Reading a Nanobody Interface on a WYL Domain-Containing Protein

How does a binder cover a surface that is greasy and charged at once? The site considered here, on a WYL domain-containing protein, sets oily strand residues beside arginines, and the loops around them carry acids, a lysine and an asparagine. Oily side chains need cover, while the charged and polar groups need partners. The binder is a nanobody, which meets the site with its three variable loops, CDR1, CDR2 and CDR3.

Structures and outcomes alike are computed here, not measured, so whether any of these designs really binds is unknown.

Target sequence, possibly one domain of the full protein: MKVYMQPIESIVWFTKEGIPHPIRFRIQAEDQTYRVIKVSRIITRQEEKVAGNRMLIFRCQSEINGLLRVFELKYEINTCKWYLYKI
Starting nanobody, the first reference: EVQLQASGGGLVQAGGSLRLSCAASGRTNSSYDSAWFRQAPGKEREFVTAINGIIAFSSYTDSVKGRFTISRDNAKNTVYLEMNSLKPEDTAVYYCATSVNNYYDDDSDPSGYDYWGQGTQVTVSS

Structure prediction before any mutation:
């Protein structure tokens, strides 16, 4: 996977304990097409702590156009912003 | 199984341009990642450029940035390498490659690619 780090529009389920579970997101690909990607499986979740900026990193797997692909989403807790981190 | 056919190579003077094509056949998929590598005589195969099949993001080795452009035409199952401002140092056999997954960590690692073309010779004279 390669670092991409682009902001995304996302739909996320937060449990009553405040734990986010990304459900799907939309990106504009570099060829100007829009793609909606459903998160089929969350493989790992980890927290990154960098000088007061807390991020959650989700390693995910989805079937995209018949292919099983991995990617990573990043959630910036302080801003509630989501990113396609790696693909 | 995917078969790749690279073409469009030739002899060109320094400063000239060439466009390489990599036509895919068999069980193709527009979401496969694609790359160009090159190998000069007596040297190891080196990474030139790659394009991500999902988001179309491209990357380039430093020596070709600004001169080479990777693109694709999904309707024709073809990936292109447009080479401008060619230098004698660009002389090599150019290979196209595809990867059906993205579990590899580095676009420049040839072991991450599942299918390879036979190559097309590019010769740049001074």

Residues are numbered sequentially along each chain, not by an antibody scheme. On the target, Ile64, Leu67, Arg69 and Val70 lie in strands, as does Arg35; Met1, Lys2, Tyr4, Glu30, Asp31, Asn65 and Ile87 lie in loops. Each variant is compared with the reference, the best design so far.

1. If you tried Asn29Ser in CDR1 of the binder, what outcome for binding would you anticipate?
Result: A large decline is predicted, and the reference stays. Asn29 hydrogen-bonds to both the side chain and the backbone of target Asn65 and packs against Leu67. With serine, the model finds no dependable placement for the binder. Serine is smaller and lacks the amide, so by itself it probably replaces these contacts poorly.

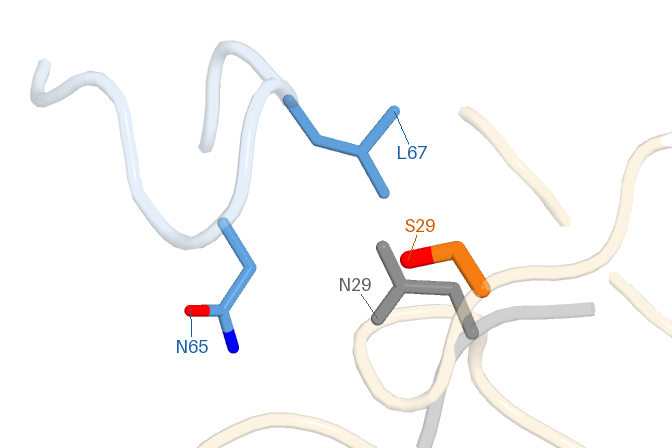
Close-up of Asn29Ser near target residues Asn65 and Leu67, with the old side chain gray, the new one orange and the target blue. These views use one predicted model apiece and draw its polar contacts as dashes; the text goes by what most predictions agree on, which may be fewer bonds.

2. Claim: the Ser31Ala variant, edited in CDR1, and the reference bind the target about equally. True or false?
Result: True, about equally, as far as the model can tell; the reference is kept. Ser31 hydrogen-bonds to target Asn65, and its backbone bonds to Arg69. Alanine loses the first bond and keeps the second. The side-chain hydroxyl therefore seems to matter little here.

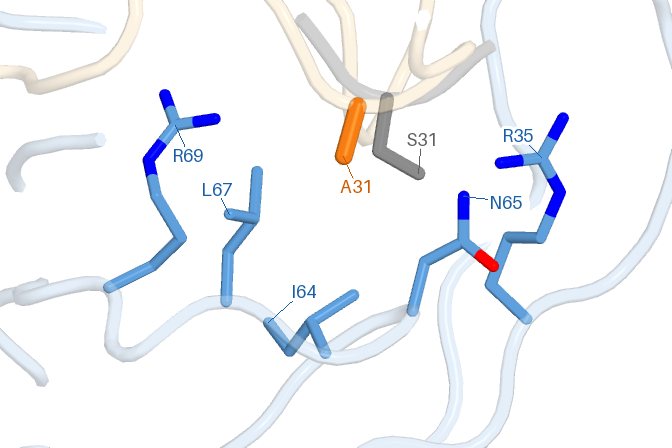
Close-up of Ser31Ala with target residues Ile64, Asn65, Leu67 and Arg69.

3. I'm planning to introduce Tyr32Asp in CDR1, Ala56Gly in CDR2, and Asn102His and Tyr103Val in CDR3, all together. What happens to binding?
Result: Binding is predicted to fall sharply, so the reference stands. In the reference, Tyr32 covers Leu67 and Ala56 touches Asp31. Asn102 bonds to Met1, Arg69 and Val70, while Tyr103 bonds to Gln61 and packs on Val70. The variant has no trustworthy pose. Swapping an aromatic ring for a charge beside leucine looks unfavorable, but the four edits cannot be separated.

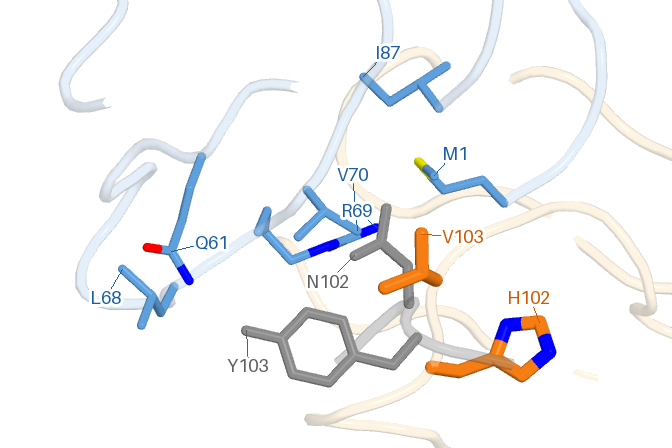
Close-up of Asn102His and Tyr103Val, laid onto the earlier design's pose, near target residues Met1, Arg69 and Val70.

4. If you tried Asn52Glu, Ile55Phe and Phe57Tyr in CDR2 with Tyr103Asp in CDR3, what outcome would you anticipate?
Result: A large predicted decline; the reference is unchanged. Ile55 packs on Tyr4, Ile27 and Ile87 and pairs backbone to backbone with Glu30. Phe57 rests on Tyr4, Tyr103 meets Gln61 and Val70, and Asn52 makes only slight contact with the target. No reliable interface is modelled for the variant. Phenylalanine may be too bulky for isoleucine's place, though any of the four edits could be responsible.

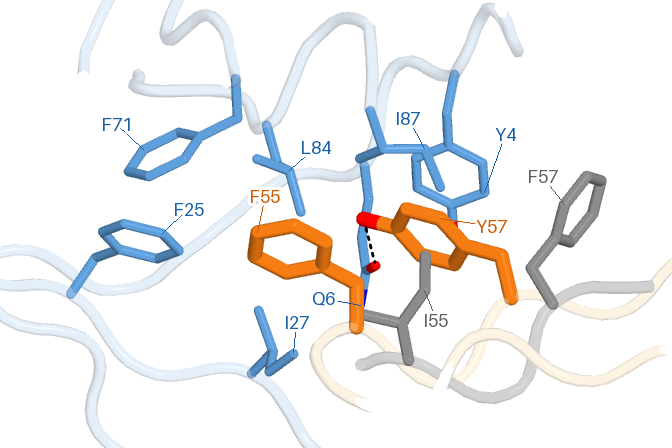
Close-up of Ile55Phe and Phe57Tyr with target residues Tyr4, Ile27 and Ile87.

5. Claim: a variant with Asn29Ser and Ser31Ile in CDR1, Gly53Leu in CDR2 and Asn102Thr in CDR3 binds about as well as the reference. True or false?
Result: False; it is predicted to bind far worse, and the reference holds. Two asparagines with several polar contacts are replaced at once: Asn29, at Asn65, and Asn102, at Met1, Arg69 and Val70. Gly53 only grazes Arg35. The binder's position is again unresolved. Lost polar contacts are a plausible cause, but the blame cannot be divided.

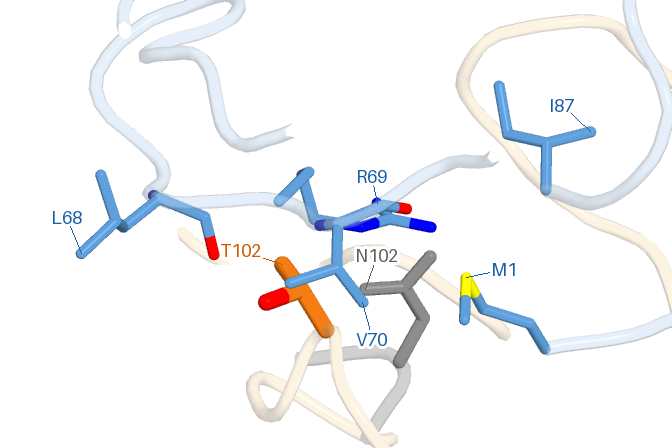
Close-up of Asn102Thr, laid onto the earlier design's pose, near target residues Met1, Leu68, Arg69 and Val70.

6. I'm planning to introduce Asp33Glu in CDR1, Ile55Asp in CDR2, and Asn102His and Tyr103Arg in CDR3. What happens to binding?
Result: A steep drop is predicted, and the reference remains. Asp33 forms a salt bridge with target Arg69, and Ile55 sits among Tyr4, Ile27 and Ile87. The model cannot settle the variant into a convincing pose. A charged aspartate is a poor match for that oily setting, which may contribute, but three other edits change alongside it.

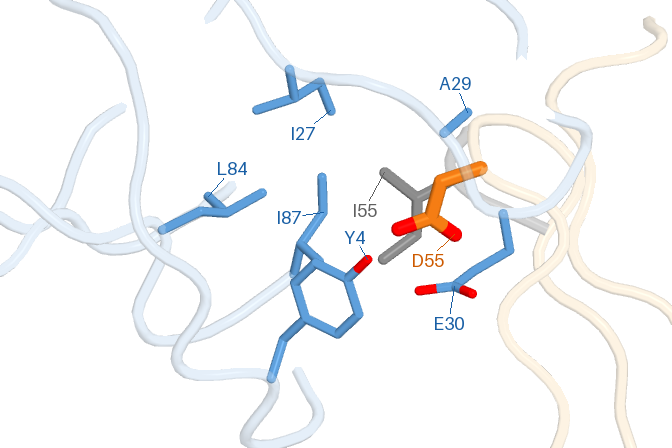
Close-up of Ile55Asp, laid onto the earlier design's pose, near target residues Tyr4, Ile27, Glu30 and Ile87.

7. If you tried Asn29Ser and Ser31Ala in CDR1, Phe57Lys in CDR2 and Pro110Leu in CDR3 together, what outcome would you anticipate?
Result: An improvement is predicted, and this variant becomes the reference. Ser29 keeps a bond to the backbone of Asn65. Ala31 now packs on Ile64 and Leu67, while its backbone still bonds to Arg69. Lys57 stays on Tyr4 and also reaches Glu30, an opposite charge that may suit it. Leu110, like the proline before it, has no steady contact. There are losses too: Ile55 leaves Ile27, Ser59 drops its bond to Lys2, and Asn102 drops its bond to Arg69. The gain belongs to the set, since Asn29Ser alone fares badly and Ser31Ala alone changes little.

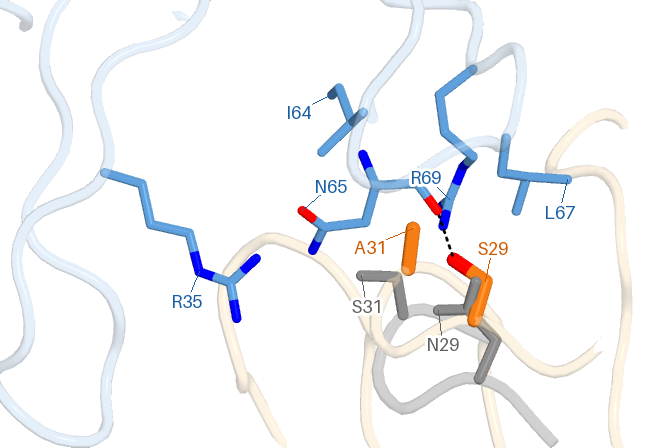
Close-up of Asn29Ser and Ser31Ala with target residues Ile64, Asn65, Leu67 and Arg69.

8. Claim: the Asn102Ala variant, edited in CDR3, and the new reference bind about equally. True or false?
Result: False; the variant is predicted to bind far worse and is not carried forward. Asn102 pairs backbone to backbone with Met1, bonds through its side chain to the backbone of Val70, and packs on Arg69. Alanine keeps only faint contact with Met1 and Arg69. A new backbone bond from Gly53 to Arg35 does not make up for this. Alanine has no polar side-chain group, which probably explains much of the loss.

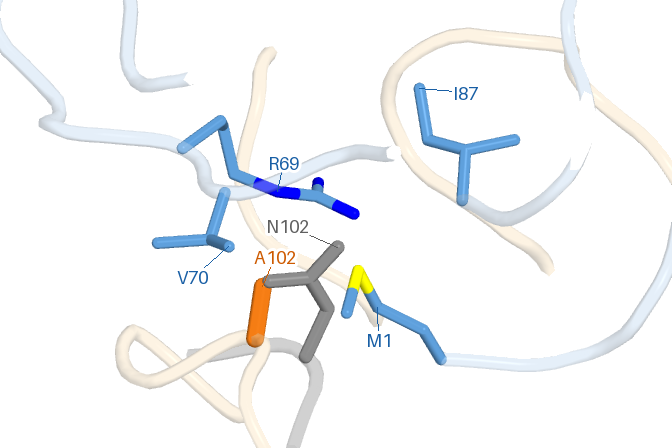
Close-up of Asn102Ala with target residues Met1, Arg69 and Val70.

9. I'm planning to introduce Tyr32Phe and Asp33Glu in CDR1 with Gly53Ala and Ile54Thr in CDR2. What happens to binding?
Result: Binding is expected to decrease greatly; the reference stays. Tyr32 packs on Leu67, Asp33 pairs with Arg69, and Ile54 lies against Ile64, Arg69 and Ile87. The variant's pose cannot be trusted. Threonine is more polar than isoleucine and may cover this oily patch less well, but the effect is shared among four edits.

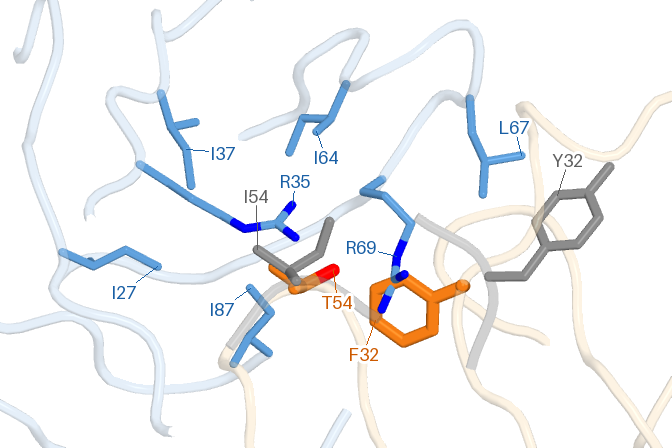
Close-up of Tyr32Phe and Ile54Thr, laid onto the earlier design's pose, near target residues Ile64, Leu67, Arg69 and Ile87.

10. If you tried Gly112Tyr, late in CDR3, what outcome would you anticipate?
Result: A plain decline is predicted, and the reference is kept. Neither the glycine nor the tyrosine holds a steady contact with the target, so the contacts do not explain the result. A large side chain replacing none might disturb the loop itself, but that is only a guess.

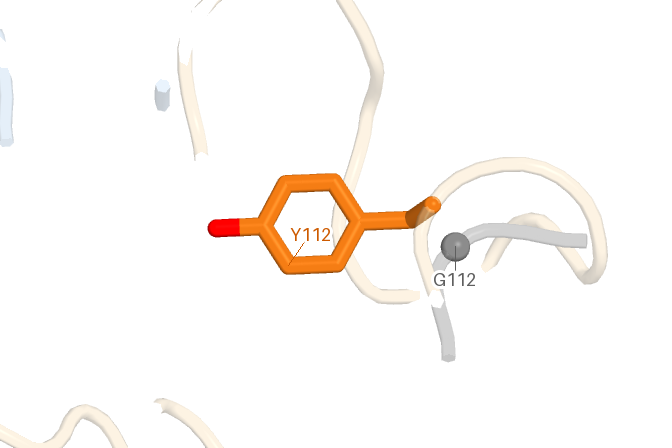
Close-up of Gly112Tyr, with no target residue close enough to be drawn.

11. Claim: the Ser99Gly variant, edited early in CDR3, and the reference bind about equally. True or false?
Result: False; the variant is predicted to bind far better and becomes the reference. Residue 99 has no steady target contact before or after, yet its surroundings shift. Val100 now packs on Arg69, Asn102 bonds to the backbone of Leu68, and framework Arg72 forms a salt bridge with Asp31. Asn102 gives up its backbone pairing with Met1. Glycine is the most flexible residue, so the loop may settle more easily.

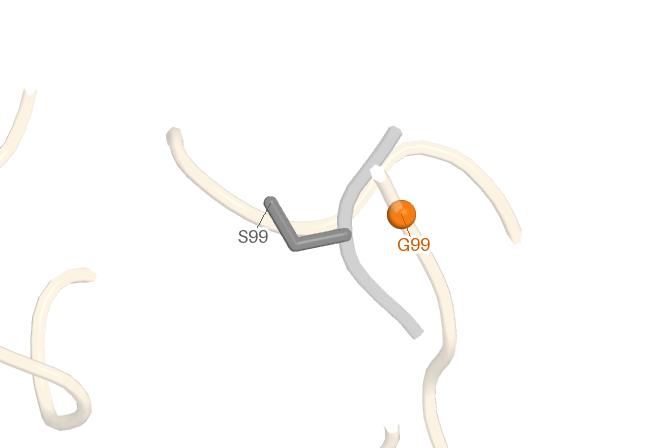
Close-up of Ser99Gly, with no target residue close enough to be drawn.

12. I'm planning to introduce Asp33Phe in CDR1. What happens to binding?
Result: Binding is predicted to drop severely, leaving the reference in place. Asp33 forms a salt bridge with target Arg69, and with phenylalanine no believable pose emerges. This edit stands alone, so the loss is its own. Phenylalanine has no charge to offer the arginine, the likeliest reason.

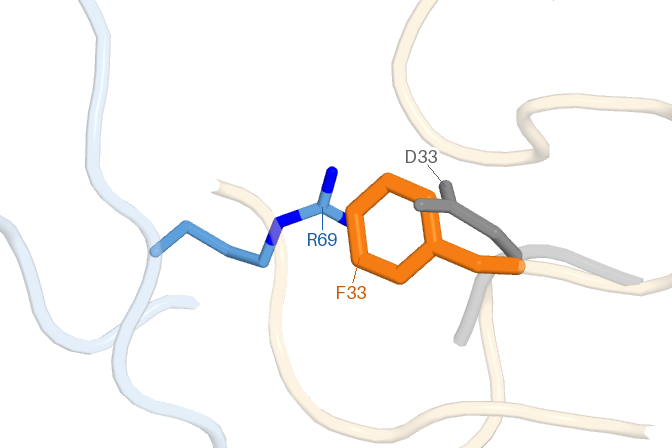
Close-up of Asp33Phe, laid onto the earlier design's pose, near target residue Arg69.

13. If you tried Ile54Val in CDR2, what outcome would you anticipate?
Result: A decline, plain but not extreme, is predicted; the reference stays. Ile54 packs on Arg35, Ile64, Arg69 and Ile87, and valine keeps all but Arg35. Asn101 gains a backbone pairing with Met1, while Arg72 loses its salt bridge with Asp31. Valine is slightly smaller, so it probably fills the space less fully.

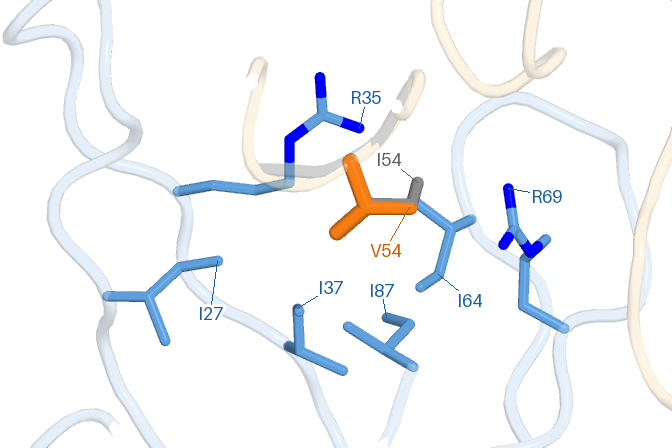
Close-up of Ile54Val with target residues Arg35, Ile64, Arg69 and Ile87.

14. Claim: the Asp105Tyr variant, edited in CDR3, and the reference bind about equally. True or false?
Result: False; much weaker binding is predicted, and the edit is dropped. Asp105 only brushes Met1 and Lys2. Tyr105 gains a backbone pairing with Met1, but neighboring Tyr104 loses its own, and the Arg72 salt bridge with Asp31 disappears. Replacing an acid near Lys2 with a bulky neutral ring may hurt, though these contacts hardly account for so large a drop.

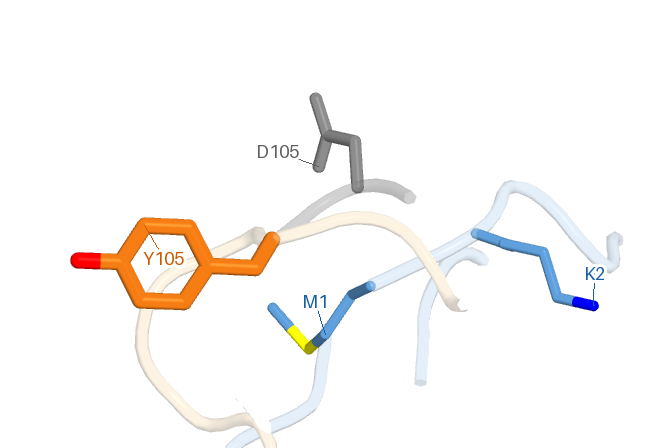
Close-up of Asp105Tyr with target residues Met1 and Lys2.

15. I'm planning to introduce Ile54Leu in CDR2 with Val100Leu, Asp105Pro and Asp107Glu in CDR3. What happens to binding?
Result: A large decrease is predicted, so the reference remains. Leu54 loses Ile64 but touches Ile37 and Phe71, and Leu100 packs much as valine does. Pro105 still makes slight contact. Glu107 loses the salt bridge that Asp107 makes with Lys2, despite carrying the same charge. Elsewhere, Ile55 loses its pairing with Glu30, and Arg72 its bridge to Asp31; new bonds from Ser58 to Glu30 and from Asn101 to Lys2 do not compensate. Side-chain length may matter at 107, but no single edit can be blamed.

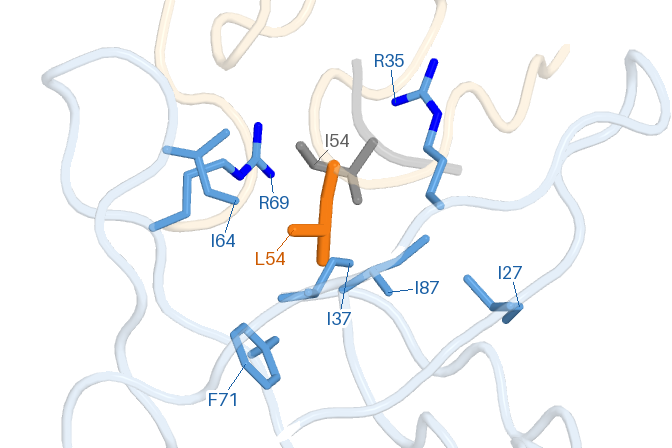
Close-up of Ile54Leu with target residues Arg35, Ile37, Ile64, Arg69 and Phe71.

16. If you tried Ala31Arg, Tyr32His and Asp33Gly in CDR1 with Asn52Met in CDR2, what outcome would you anticipate?
Result: A severe decline is predicted, and the reference is unchanged. Ala31 packs on Ile64 and Leu67, Tyr32 also covers Leu67, and Asp33 pairs with Arg69. The variant has no pose worth interpreting. It adds a positive charge and removes a negative one close to Arg69, a likely source of repulsion, though the edits are not tested apart.

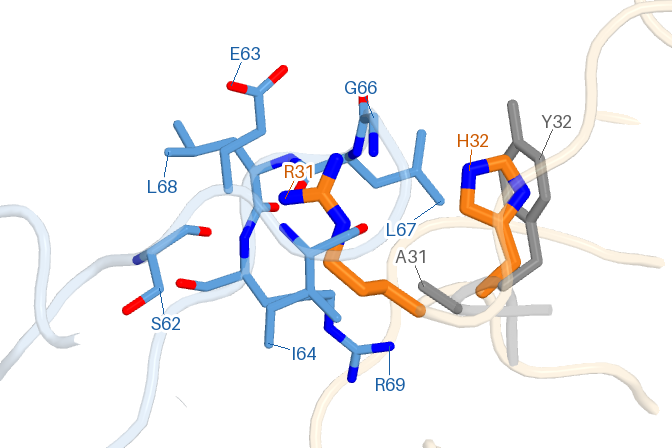
Close-up of Ala31Arg and Tyr32His, laid onto the earlier design's pose, near target residues Ile64, Leu67 and Arg69.

17. Claim: a variant with Ala31Tyr and Tyr32Phe in CDR1 and Ile55Phe and Ser59Asn in CDR2 binds about as well as the reference. True or false?
Result: False; it is predicted to bind far worse, and the reference holds. Ala31 sits on Ile64 and Leu67, Ile55 on Tyr4 and Ile87, and Ser59 barely meets Lys2. No dependable arrangement is modelled. Large rings in place of alanine and isoleucine may crowd the interface, but the share of each edit is unknown.

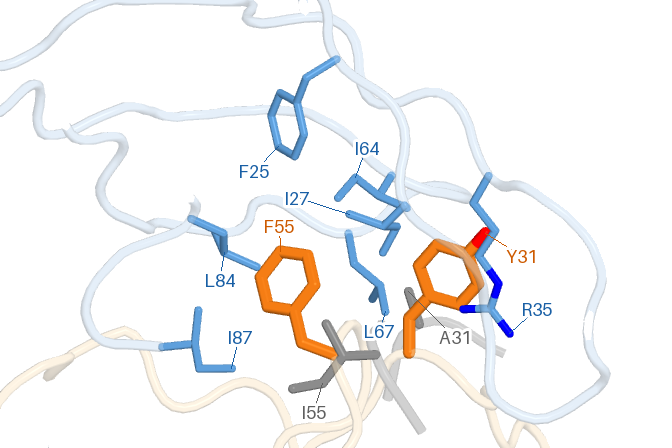
Close-up of Ala31Tyr and Ile55Phe with target residues Ile27, Ile64, Leu67 and Ile87.

18. I'm planning to introduce Tyr32Trp in CDR1. What happens to binding?
Result: Binding is predicted to decrease plainly, and the reference is retained. Trp32 still packs on Leu67, as tyrosine does. However, Ala31 loses its own contact with Leu67, and Arg72 loses its salt bridge with Asp31. The larger ring may push its neighbor aside.

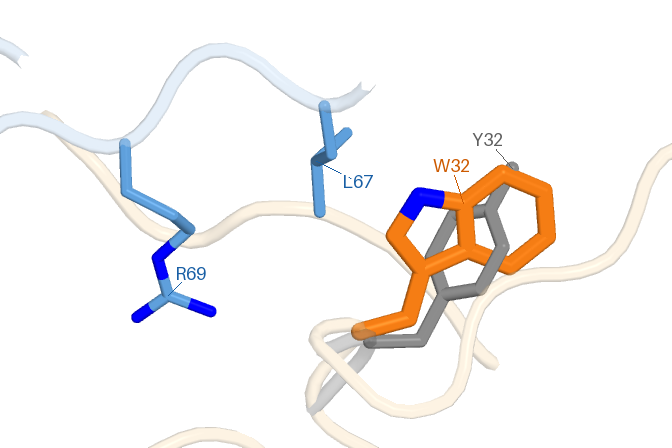
Close-up of Tyr32Trp with target residues Leu67 and Arg69.

The overall best is therefore the Ser99Gly variant, which carries Asn29Ser, Ser31Ala, Phe57Lys, Pro110Leu and Ser99Gly relative to the start. It is predicted to bind far better than the starting design, with moderate confidence in its modelled interface.

Final nanobody: EVQLQASGGGLVQAGGSLRLSCAASGRTSSAYDSAWFRQAPGKEREFVTAINGIIAKSSYTDSVKGRFTISRDNAKNTVYLEMNSLKPEDTAVYYCATGVNNYYDDDSDLSGYDYWGQGTQVTVSS

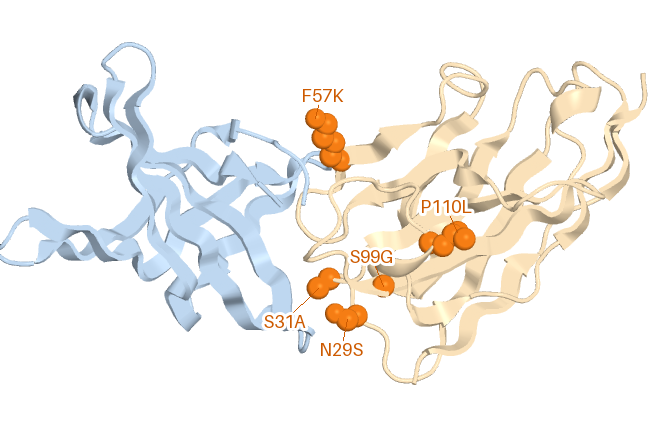
The whole final complex, with the target pale blue, the binder pale orange and the side chains that differ from the start shown as orange spheres.

What does this target want from a binder? The predictions favor an acid at 33 to pair with Arg69; phenylalanine alone is costly there, and glutamate and glycine appear only in losing sets. They favor asparagine at 102, where alanine alone is costly, and isoleucine at 54, where even valine loses ground. Tyrosine suits 32 better than tryptophan does; other replacements there were tried only in company. Position 31 tolerates a small residue beside Ile64 and Leu67, while larger ones appear only in losing sets.

Isoleucine at 55, against Tyr4 and Ile87, and aspartate at 107, facing Lys2, look worth keeping, though neither was tested alone. Lysine at 57, near Glu30, and serine at 29 belong to a successful set, but their separate value is unproven, and serine at 29 did badly by itself in the starting design. Away from direct contact, CDR3 still matters: glycine is favored at 99, and tyrosine is best avoided at 105 and 112. In short, the predictions favor matching the target's charges, covering its oily strands with side chains that fit closely, and being wary of added bulk.